Q: The target is a carboxypeptidase-like regulatory domain-containing protein from Bacteroidota, or possibly one domain of it: MVITGKVTDQTTGEALTGVKVALEGSDMKAYTDFDGVFRFENVKPGEYDLTATFISYNRNEVHKFNPGRDGTHLEIKMQTAY

The starting antibody Fv has these heavy (HC) and light (LC) chains, each numbered sequentially: VH: QVQLVQSGAEVKKPGSSVKVSCKASGGTLGNLVVSWVRQAPGQGLEWMGWILVVSGKANYAQKFQGRVIITADESSNTAYMELNSLKSEDTAVYYCAKYQYLRDPKNPGHLSLVEQIWGQGTMVTVSS VL: DIVLTQTPLSLPVSLGDQASISCRSSQSLLYSSGRSSLHWYLQKPGQSPKLLIYKASLRLSGVPDRFSGSGSGTDFTLKISRVEAEDLGVYFCSQRKQSSPLTFGAGTKLELK

Computed backbone of the complex, before any changes:
Amino acid sequence: MVITGKVTDQTTGEALTGVKVALEGSDMKAYTDFDGVFRFENVKPGEYDLTATFISYNRNEVHKFNPGRDGTHLEIKMQTAY
Amino acid sequence: QVQLVQSGAEVKKPGSSVKVSCKASGGTLGNLVVSWVRQAPGQGLEWMGWILVVSGKANYAQKFQGRVIITADESSNTAYMELNSLKSEDTAVYYCAKYQYLRDPKNPGHLSLVEQIWGQGTMVTVSS
Amino acid sequence: DIVLTQTPLSLPVSLGDQASISCRSSQSLLYSSGRSSLHWYLQKPGQSPKLLIYKASLRLSGVPDRFSGSGSGTDFTLKISRVEAEDLGVYFCSQRKQSSPLTFGAGTKLELK
């Protein structure tokens, strides 16, 4: 199955490019594109944690994500670290 | 400051291909986007595609889909645009442009991704 | 696609004149921050485009303060308070709210009368 998502700045709503998104519990990682979109293909059924890492922003964590239960599209809103 | 230096002008015959290079100096291409834009003589700017350098993922304008290949080589700090099956209407100056994050002075800590750095351009002439 | 419409396409001026260039977007370029994803470039003859103003009103470092940008959402204006010879060339607006495709205005040629 495919997981897609979008990463934006929580305050401004601007799409964030080059954000590393890791699908924990697998070795899969992706980077957000120019529209802030990331995509994981061929994801096995299961429960995962996701982490989003970007310079000058706090690390964002999504816990216990199950694409079969929770849907296959994620919205990640990142907060600046200041 | 990063500068983008493009390969030299080329004269090509119809049906051939061209590969334009865009090398970053004084810094890196980084994890960000490089866009390719062309300008036919006396005309405006036409977007061709972009590449997310860190992933190698490229996205192409529909007009060029199937004829253009955009790549990046992080080790040589160089992006490339290859245009195949050249026609006379492909005669243009070809630009690479690198996006950088710029600070918003009223929202410190928040960044805007903005095209700031353009290469000098590469003239490609397609003629018999 | 987001279409940017510039007016006028040609703007003849005398040195020292005030110049005003309009860019209208077919869709809102507004972010929740109150900033708009609209940028202004100058392309002098034989040169690559150079960024002047980003997010509608923010001047890039080194750009003279006679350049000012205003507007929000769909309607934007670039003003030059006193045109100098180095300001002559073609001005483009661009948007990046939608990246595929990236789009540009057709350009406004600022030229001597």

A: All structures and outcomes here are a model's predictions, and none has been verified by measurement.

Q: LC Ser33, in CDR-L1, rests against target Thr12. What does LC Ser33→Asn do?

A: Computed binding is about the same. Asparagine keeps the contact, so a slightly larger polar group seems to fit. The starting design remains the template.

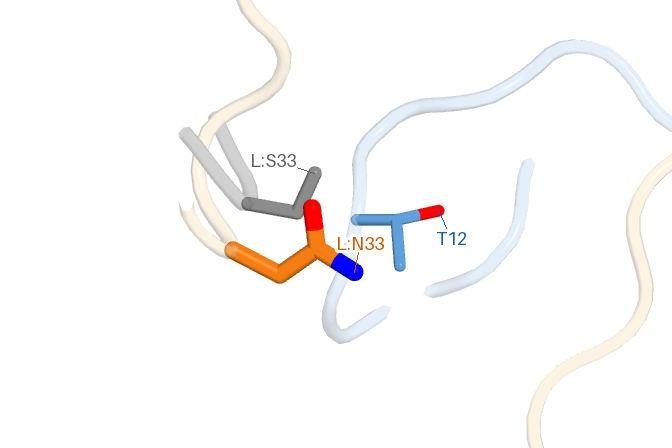
LC Ser33→Asn beside target Thr12, with the old side chain gray, the new one orange and the target blue. Throughout, dashed lines are the polar contacts of just the one model drawn; the text counts only contacts that most of the models share.

Q: LC Ser32 hydrogen-bonds to the backbone of target Thr12. LC Ser99, in CDR-L3, touches target Phe34 and hydrogen-bonds to Asp35. What about LC Ser32→Leu with LC Ser99→Gly?

A: The pair is expected to make little difference and is not kept. Leucine only leans on Thr12, glycine retains just a backbone bond to Asp35, and several Phe34 contacts disappear. New contacts, from HC Asn59 to Phe34 and LC Gln98 to target Ala15, may compensate.

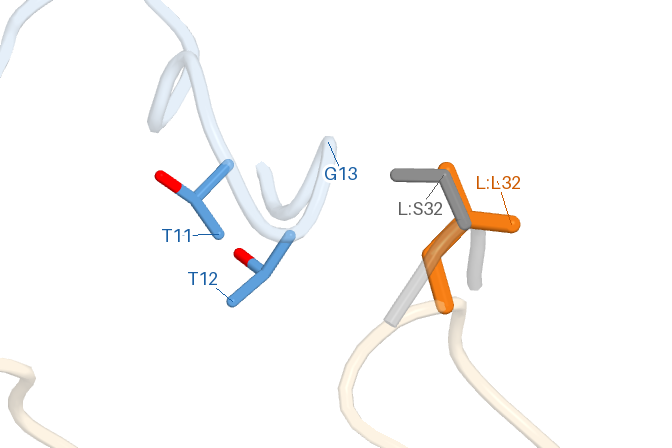
LC Ser32→Leu with target Thr11, Thr12 and Gly13.

Q: HC Ser55, in CDR-H2, has no steady target contact. What if HC Ser55→Ala joins LC Ser32→Thr, at the serine bonded to target Thr12?

A: Predicted binding holds level, so the template stays. Alanine makes no lasting contact, and threonine only grazes target Thr11 and Thr12. HC Lys57 also loses its salt bridge to target Asp33, which suggests that bridge is not essential.

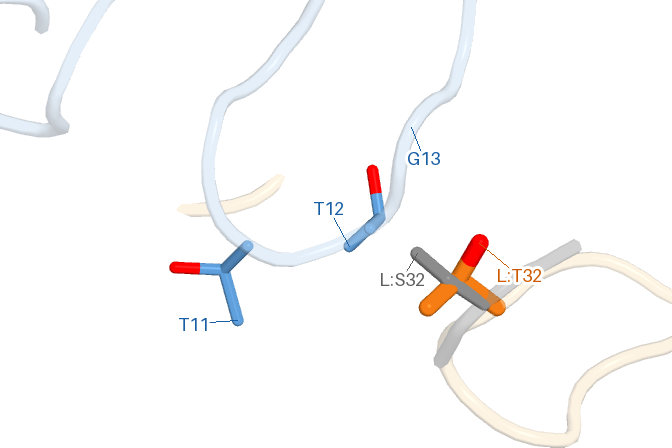
LC Ser32→Thr with target Thr11, Thr12 and Gly13.

Q: HC Leu113, in CDR-H3, lies against target Thr17 and Phe34. How does HC Leu113→Val fare?

A: It is computed to be neutral and is set aside. The shorter valine reaches neither residue steadily, so those contacts probably contribute little by themselves.

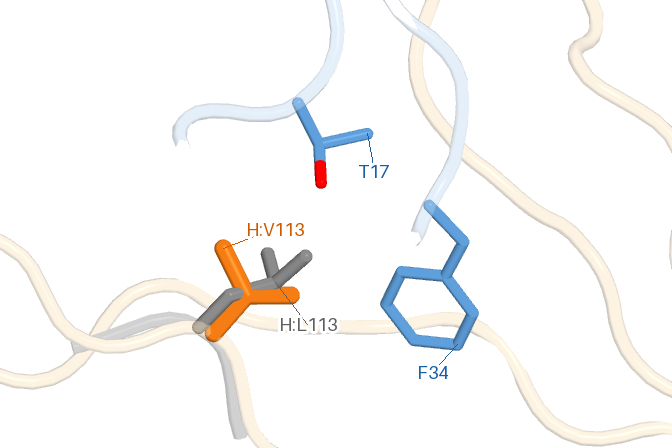
HC Leu113→Val with target Thr17 and Phe34.

Q: And LC Ser99→Glu, replacing the serine that meets target Phe34 and Asp35?

A: Again computed binding hardly moves, and the template stands. Glutamate forms a salt bridge with target Lys6 and keeps the backbone bond to Asp35. Elsewhere, LC Arg96 pairs with Asp35 and HC Arg103 bonds to target Ser56, but LC positions 99 and 102 lose touch with Phe34. Gains and losses may cancel.

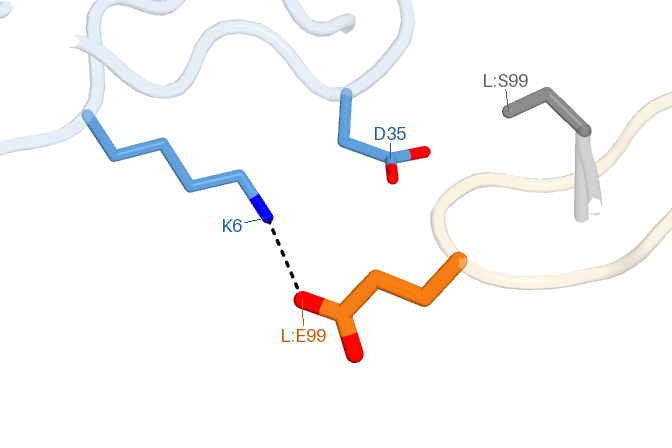
LC Ser99→Glu with target Lys6 and Asp35, the old binder laid onto the new pose.

Q: HC Leu52, in CDR-H2, brushes target Thr17, Gly18 and Tyr31 through Asp33, while HC Gly109, in CDR-H3, skims target Thr80. What follows from HC Leu52→Gly with HC Gly109→Ala?

A: Computed binding goes down sharply, and the pair is dropped. The model cannot place this variant reliably. Removing leucine may leave a gap, or alanine may restrict a loop that needs glycine's flexibility.

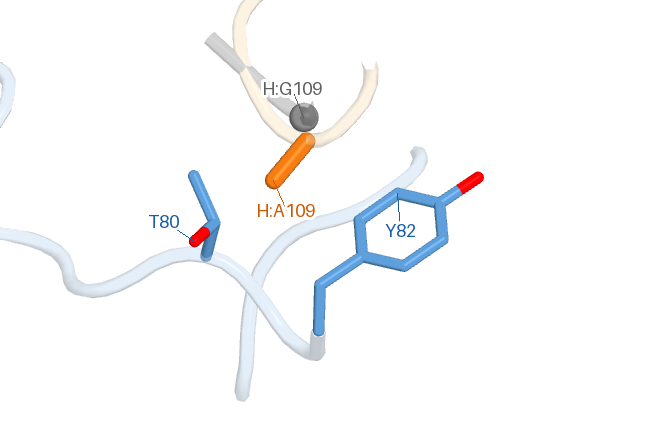
HC Gly109→Ala with target Thr80 and Tyr82.

Q: HC Val33, in CDR-H1, touches target Phe34, as does HC Leu113. What about HC Val33→Phe with HC Leu113→Ala?

A: This is expected to hurt, so the template stays. No dependable pose emerges. Since valine is tolerated at HC 113, crowding of Phe34 by the new ring is plausible, though alanine may simply be too small.

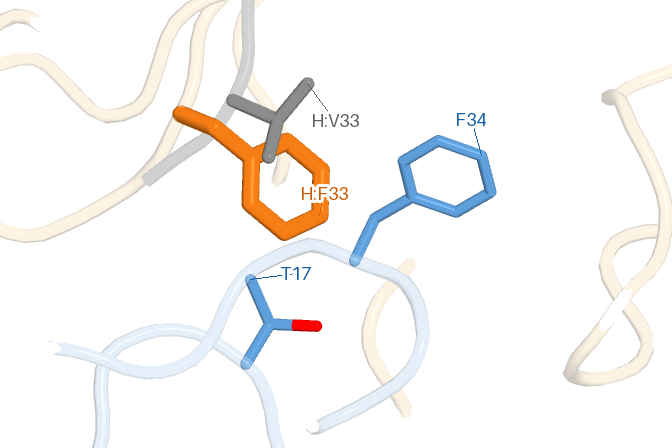
HC Val33→Phe with target Thr17 and Phe34.

Q: HC Tyr101, in CDR-H3, hydrogen-bonds to the backbone of target Thr17 and touches target Phe54. Suppose HC Tyr101→Phe comes with HC Leu113→Glu, beside target Thr17 and Phe34?

A: The variant is predicted to bind worse and is discarded. Its placement is uncertain. Phenylalanine lacks the hydrogen-bonding hydroxyl, and glutamate brings a charge toward an aromatic surface; either could be responsible.

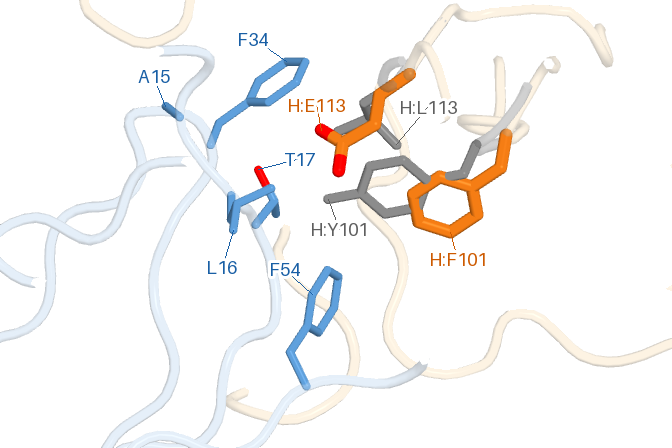
HC Tyr101→Phe and HC Leu113→Glu with target Ala15, Leu16, Thr17, Phe34 and Phe54, the variant laid onto the earlier design's pose.

Q: LC Lys55, in CDR-L2, forms a salt bridge with target Glu14. What happens with LC Lys55→Gln plus LC Ser33→Asn, next to target Thr12?

A: They are predicted to diminish binding greatly and are not kept. There is no trustworthy pose, but the asparagine alone is neutral, which points to the lysine replacement. Uncharged glutamine cannot preserve the salt bridge.

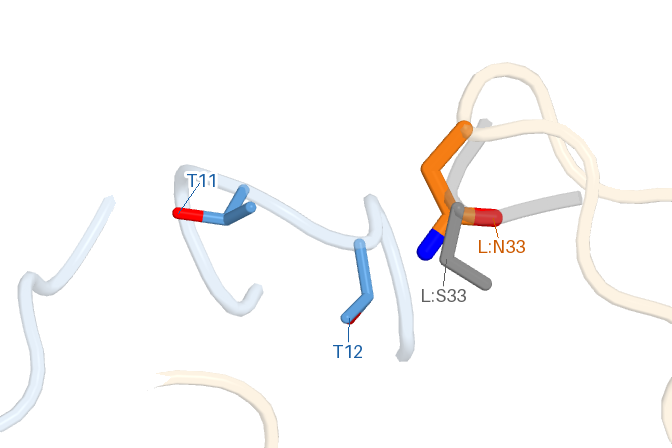
LC Ser33→Asn with target Thr11 and Thr12.

Q: What about HC Leu52→Tyr, where leucine lightly meets the target around Tyr31 to Asp33, with HC Tyr101→Phe, where tyrosine bonds to target Thr17?

A: That is computed to be strongly unfavorable, leaving the template unchanged. The model settles on no clear arrangement. A ring may be too bulky at HC 52, and the missing hydroxyl at HC 101 may also matter.

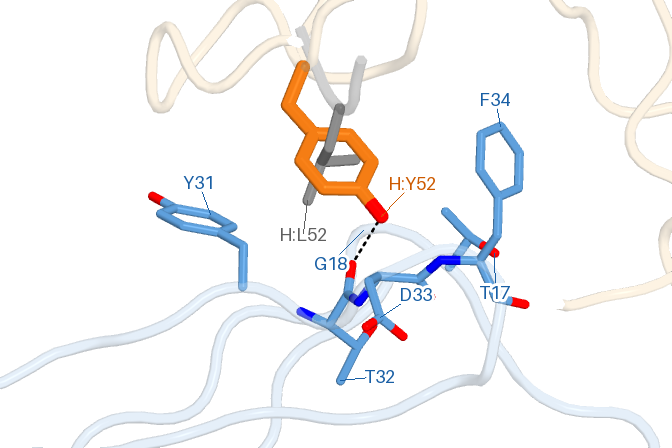
HC Leu52→Tyr with target Thr17, Gly18, Tyr31, Thr32, Asp33 and Phe34.

Q: HC Val54, in CDR-H2, sits against target Tyr31. What does HC Val54→Ile do?

A: It is predicted to boost binding, and this variant becomes the template. Isoleucine keeps the contact, and its extra carbon probably covers the ring better. HC Arg103 also bonds to target Ser56, though that bond appears without net benefit in the LC Ser99→Glu variant.

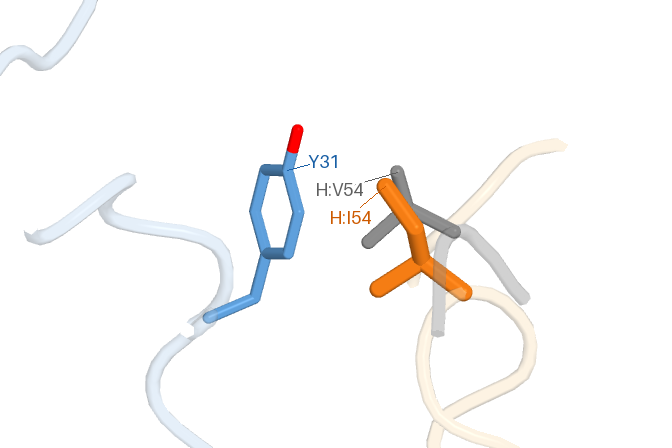
HC Val54→Ile beside target Tyr31.

Q: With HC Ile54 now against target Tyr31, what about HC Ile54→Leu?

A: Computed binding goes down, so isoleucine stays. Leucine still touches Tyr31, and the contacts do not explain the difference. Shape may: isoleucine, like valine, branches next to the backbone, whereas leucine branches farther out.

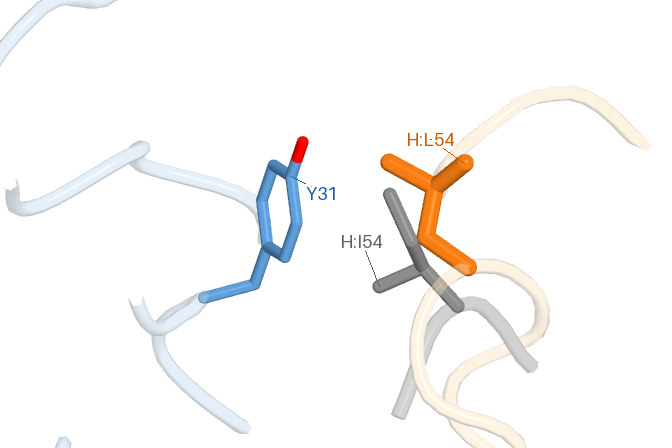
HC Ile54→Leu beside target Tyr31.

Q: HC Asn31, in CDR-H1, has no steady contact, and LC Ser32 now bonds to the backbone of target Thr11 and Thr12. How do HC Asn31→Ile and LC Ser32→Arg fare?

A: The pair is expected to help, and both enter the template. Isoleucine makes no lasting contact. Arginine hydrogen-bonds to the backbone of target Gln10 and Thr11 and lies along Thr12, keeping the backbone-to-backbone bond there. HC Lys57 also settles against target Asp33. Arginine's reach and hydrogen-bond donors plausibly suit this loop's carbonyls, but neither replacement is tested alone.

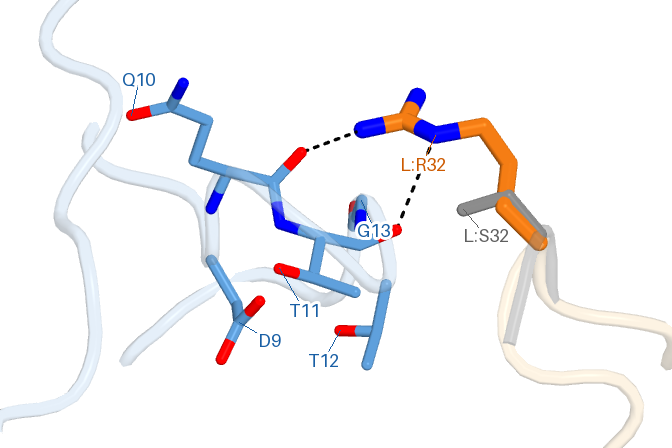
LC Ser32→Arg with target Asp9, Gln10, Thr11, Thr12 and Gly13.

Q: HC Leu32, in CDR-H1, touches target Thr17, and LC Leu102, in CDR-L3, touches target Phe34. What about HC Leu32→Phe with LC Leu102→Ala?

A: This variant is predicted to bind worse and is dropped. Neither new residue holds a target contact, LC Arg32 loses its bonds to target Thr11 and Thr12, and HC Leu52 leaves target Asp33. A poorly fitting ring or the gap left by alanine may shift the interface.

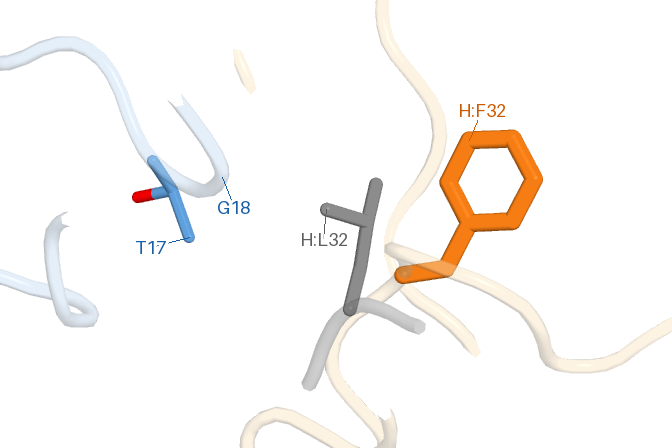
HC Leu32→Phe with target Thr17 and Gly18.

Q: HC Tyr99, in CDR-H3, rests on target Phe34, and HC Tyr101 bonds to target Thr17. What comes of HC Tyr99→Asp with HC Tyr101→Phe?

A: Computed binding goes down steeply, and the template stands. Aspartate loses Phe34, while phenylalanine touches target Phe54 and Ile55 but has no bond to Thr17. Contacts with target Asp33 and Ser56 also fall away. A charge probably suits Phe34 poorly. Every variant with HC Phe101 is computed to be unfavorable, though each carries another replacement.

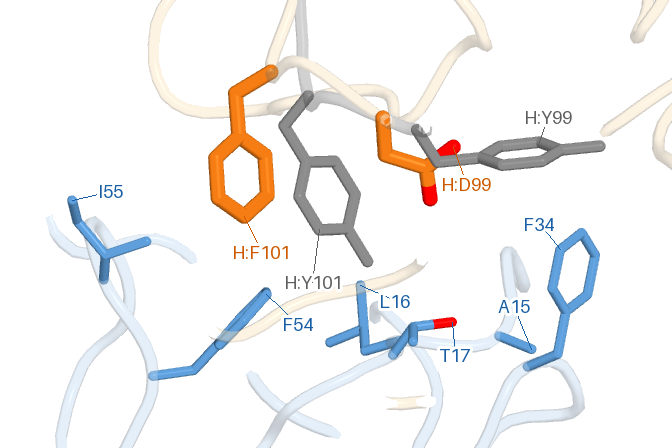
HC Tyr99→Asp and HC Tyr101→Phe with target Ala15, Leu16, Thr17, Phe34, Phe54 and Ile55.

Q: And HC Ile54→Ser, at the contact with target Tyr31?

A: It is expected to hurt badly, so isoleucine remains. Serine still meets Tyr31, now joined by HC Ile31, but HC Trp50 and Lys57 no longer nestle against target Asp33. A small polar side chain likely covers the ring too poorly to seat CDR-H2.

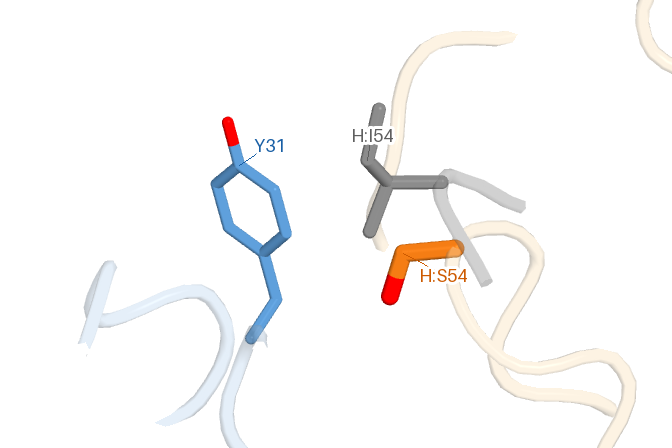
HC Ile54→Ser beside target Tyr31.

Q: HC Leu52 now lies against target Asp33, and LC Lys55 pairs with target Glu14. What about HC Leu52→Arg with LC Lys55→Tyr?

A: The variant is predicted to bind far worse and is not kept. Its pose is too uncertain to read contacts from. Tyrosine cannot form the salt bridge, and arginine may not fit despite the nearby aspartate. Both positions figure in earlier steep drops, so either could be the cause.

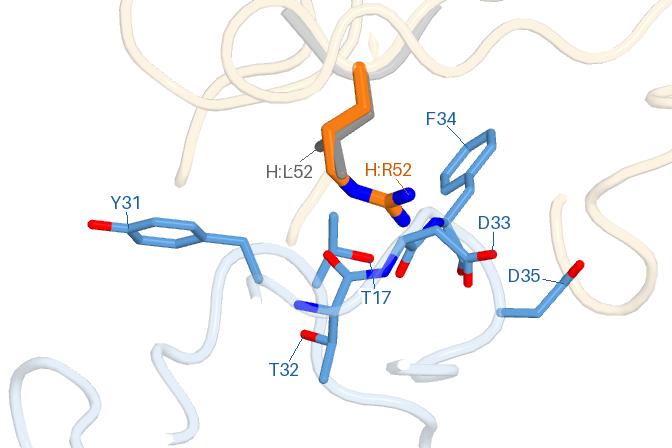
HC Leu52→Arg with target Thr17, Tyr31, Thr32, Asp33, Phe34 and Asp35, the variant laid onto the earlier design's pose.

Q: HC Ile31 has no steady contact in the template, and LC Ser33 touches target Thr12. What do HC Ile31→Tyr and LC Ser33→Gly do?

A: Computed binding goes up, and both join the template. Tyrosine lies against target Gly18 and Tyr31. Glycine gives up Thr12, while LC Arg32 gains a close contact with target Thr11. The ring may cover surface that isoleucine misses, and glycine may let CDR-L1 settle, but their shares cannot be separated.

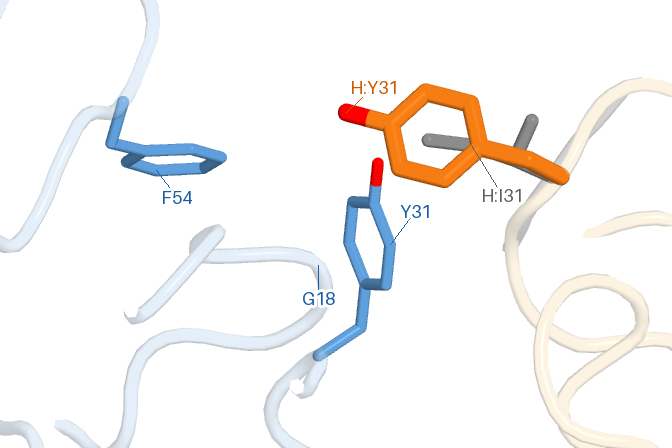
HC Ile31→Tyr with target Gly18, Tyr31 and Phe54.

Q: Which design is best overall?

A: That newest template, which differs from the start by HC Asn31→Tyr, HC Val54→Ile, LC Ser32→Arg and LC Ser33→Gly. It is predicted to bind far better than the start, with moderate confidence in the modelled interface: VH: QVQLVQSGAEVKKPGSSVKVSCKASGGTLGYLVVSWVRQAPGQGLEWMGWILVISGKANYAQKFQGRVIITADESSNTAYMELNSLKSEDTAVYYCAKYQYLRDPKNPGHLSLVEQIWGQGTMVTVSS VL: DIVLTQTPLSLPVSLGDQASISCRSSQSLLYRGGRSSLHWYLQKPGQSPKLLIYKASLRLSGVPDRFSGSGSGTDFTLKISRVEAEDLGVYFCSQRKQSSPLTFGAGTKLELK

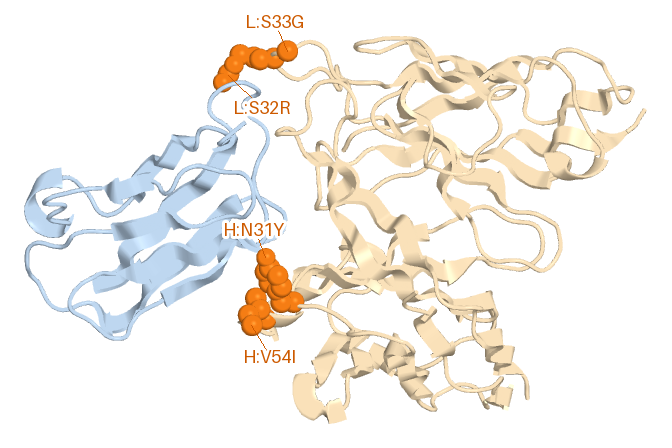
The whole final complex, with the target pale blue, the binder pale orange and side chains that differ from the start as orange spheres.

Q: What does this target want from a binder?

A: The predictions favor nonpolar cover for its aromatic residues. Target Phe34 is surrounded by HC Val33, Trp50, Tyr99 and Leu113 and LC Leu102. Target Tyr31 is best served by isoleucine at HC 54, the clearest single preference, with leucine at HC 52 and tyrosine at HC 31 alongside.

They also favor well-placed polar partners: LC Lys55 for target Glu14, HC Tyr101 for the backbone of target Thr17, and LC Arg32 for the loop from target Gln10 to Thr12, with glycine at LC 33. Most of this evidence comes from paired replacements. LC 33 and LC 99 tolerate some variety, and HC 113 accepts valine.

The predictions argue against leucine or serine at HC 54 and against losing the charge at LC 55. Less certainly, they discourage replacing HC Leu52, removing the hydroxyl of HC Tyr101, putting bulky rings at HC 32 or 33, and placing acidic side chains at HC 99 or 113, beside target Phe34.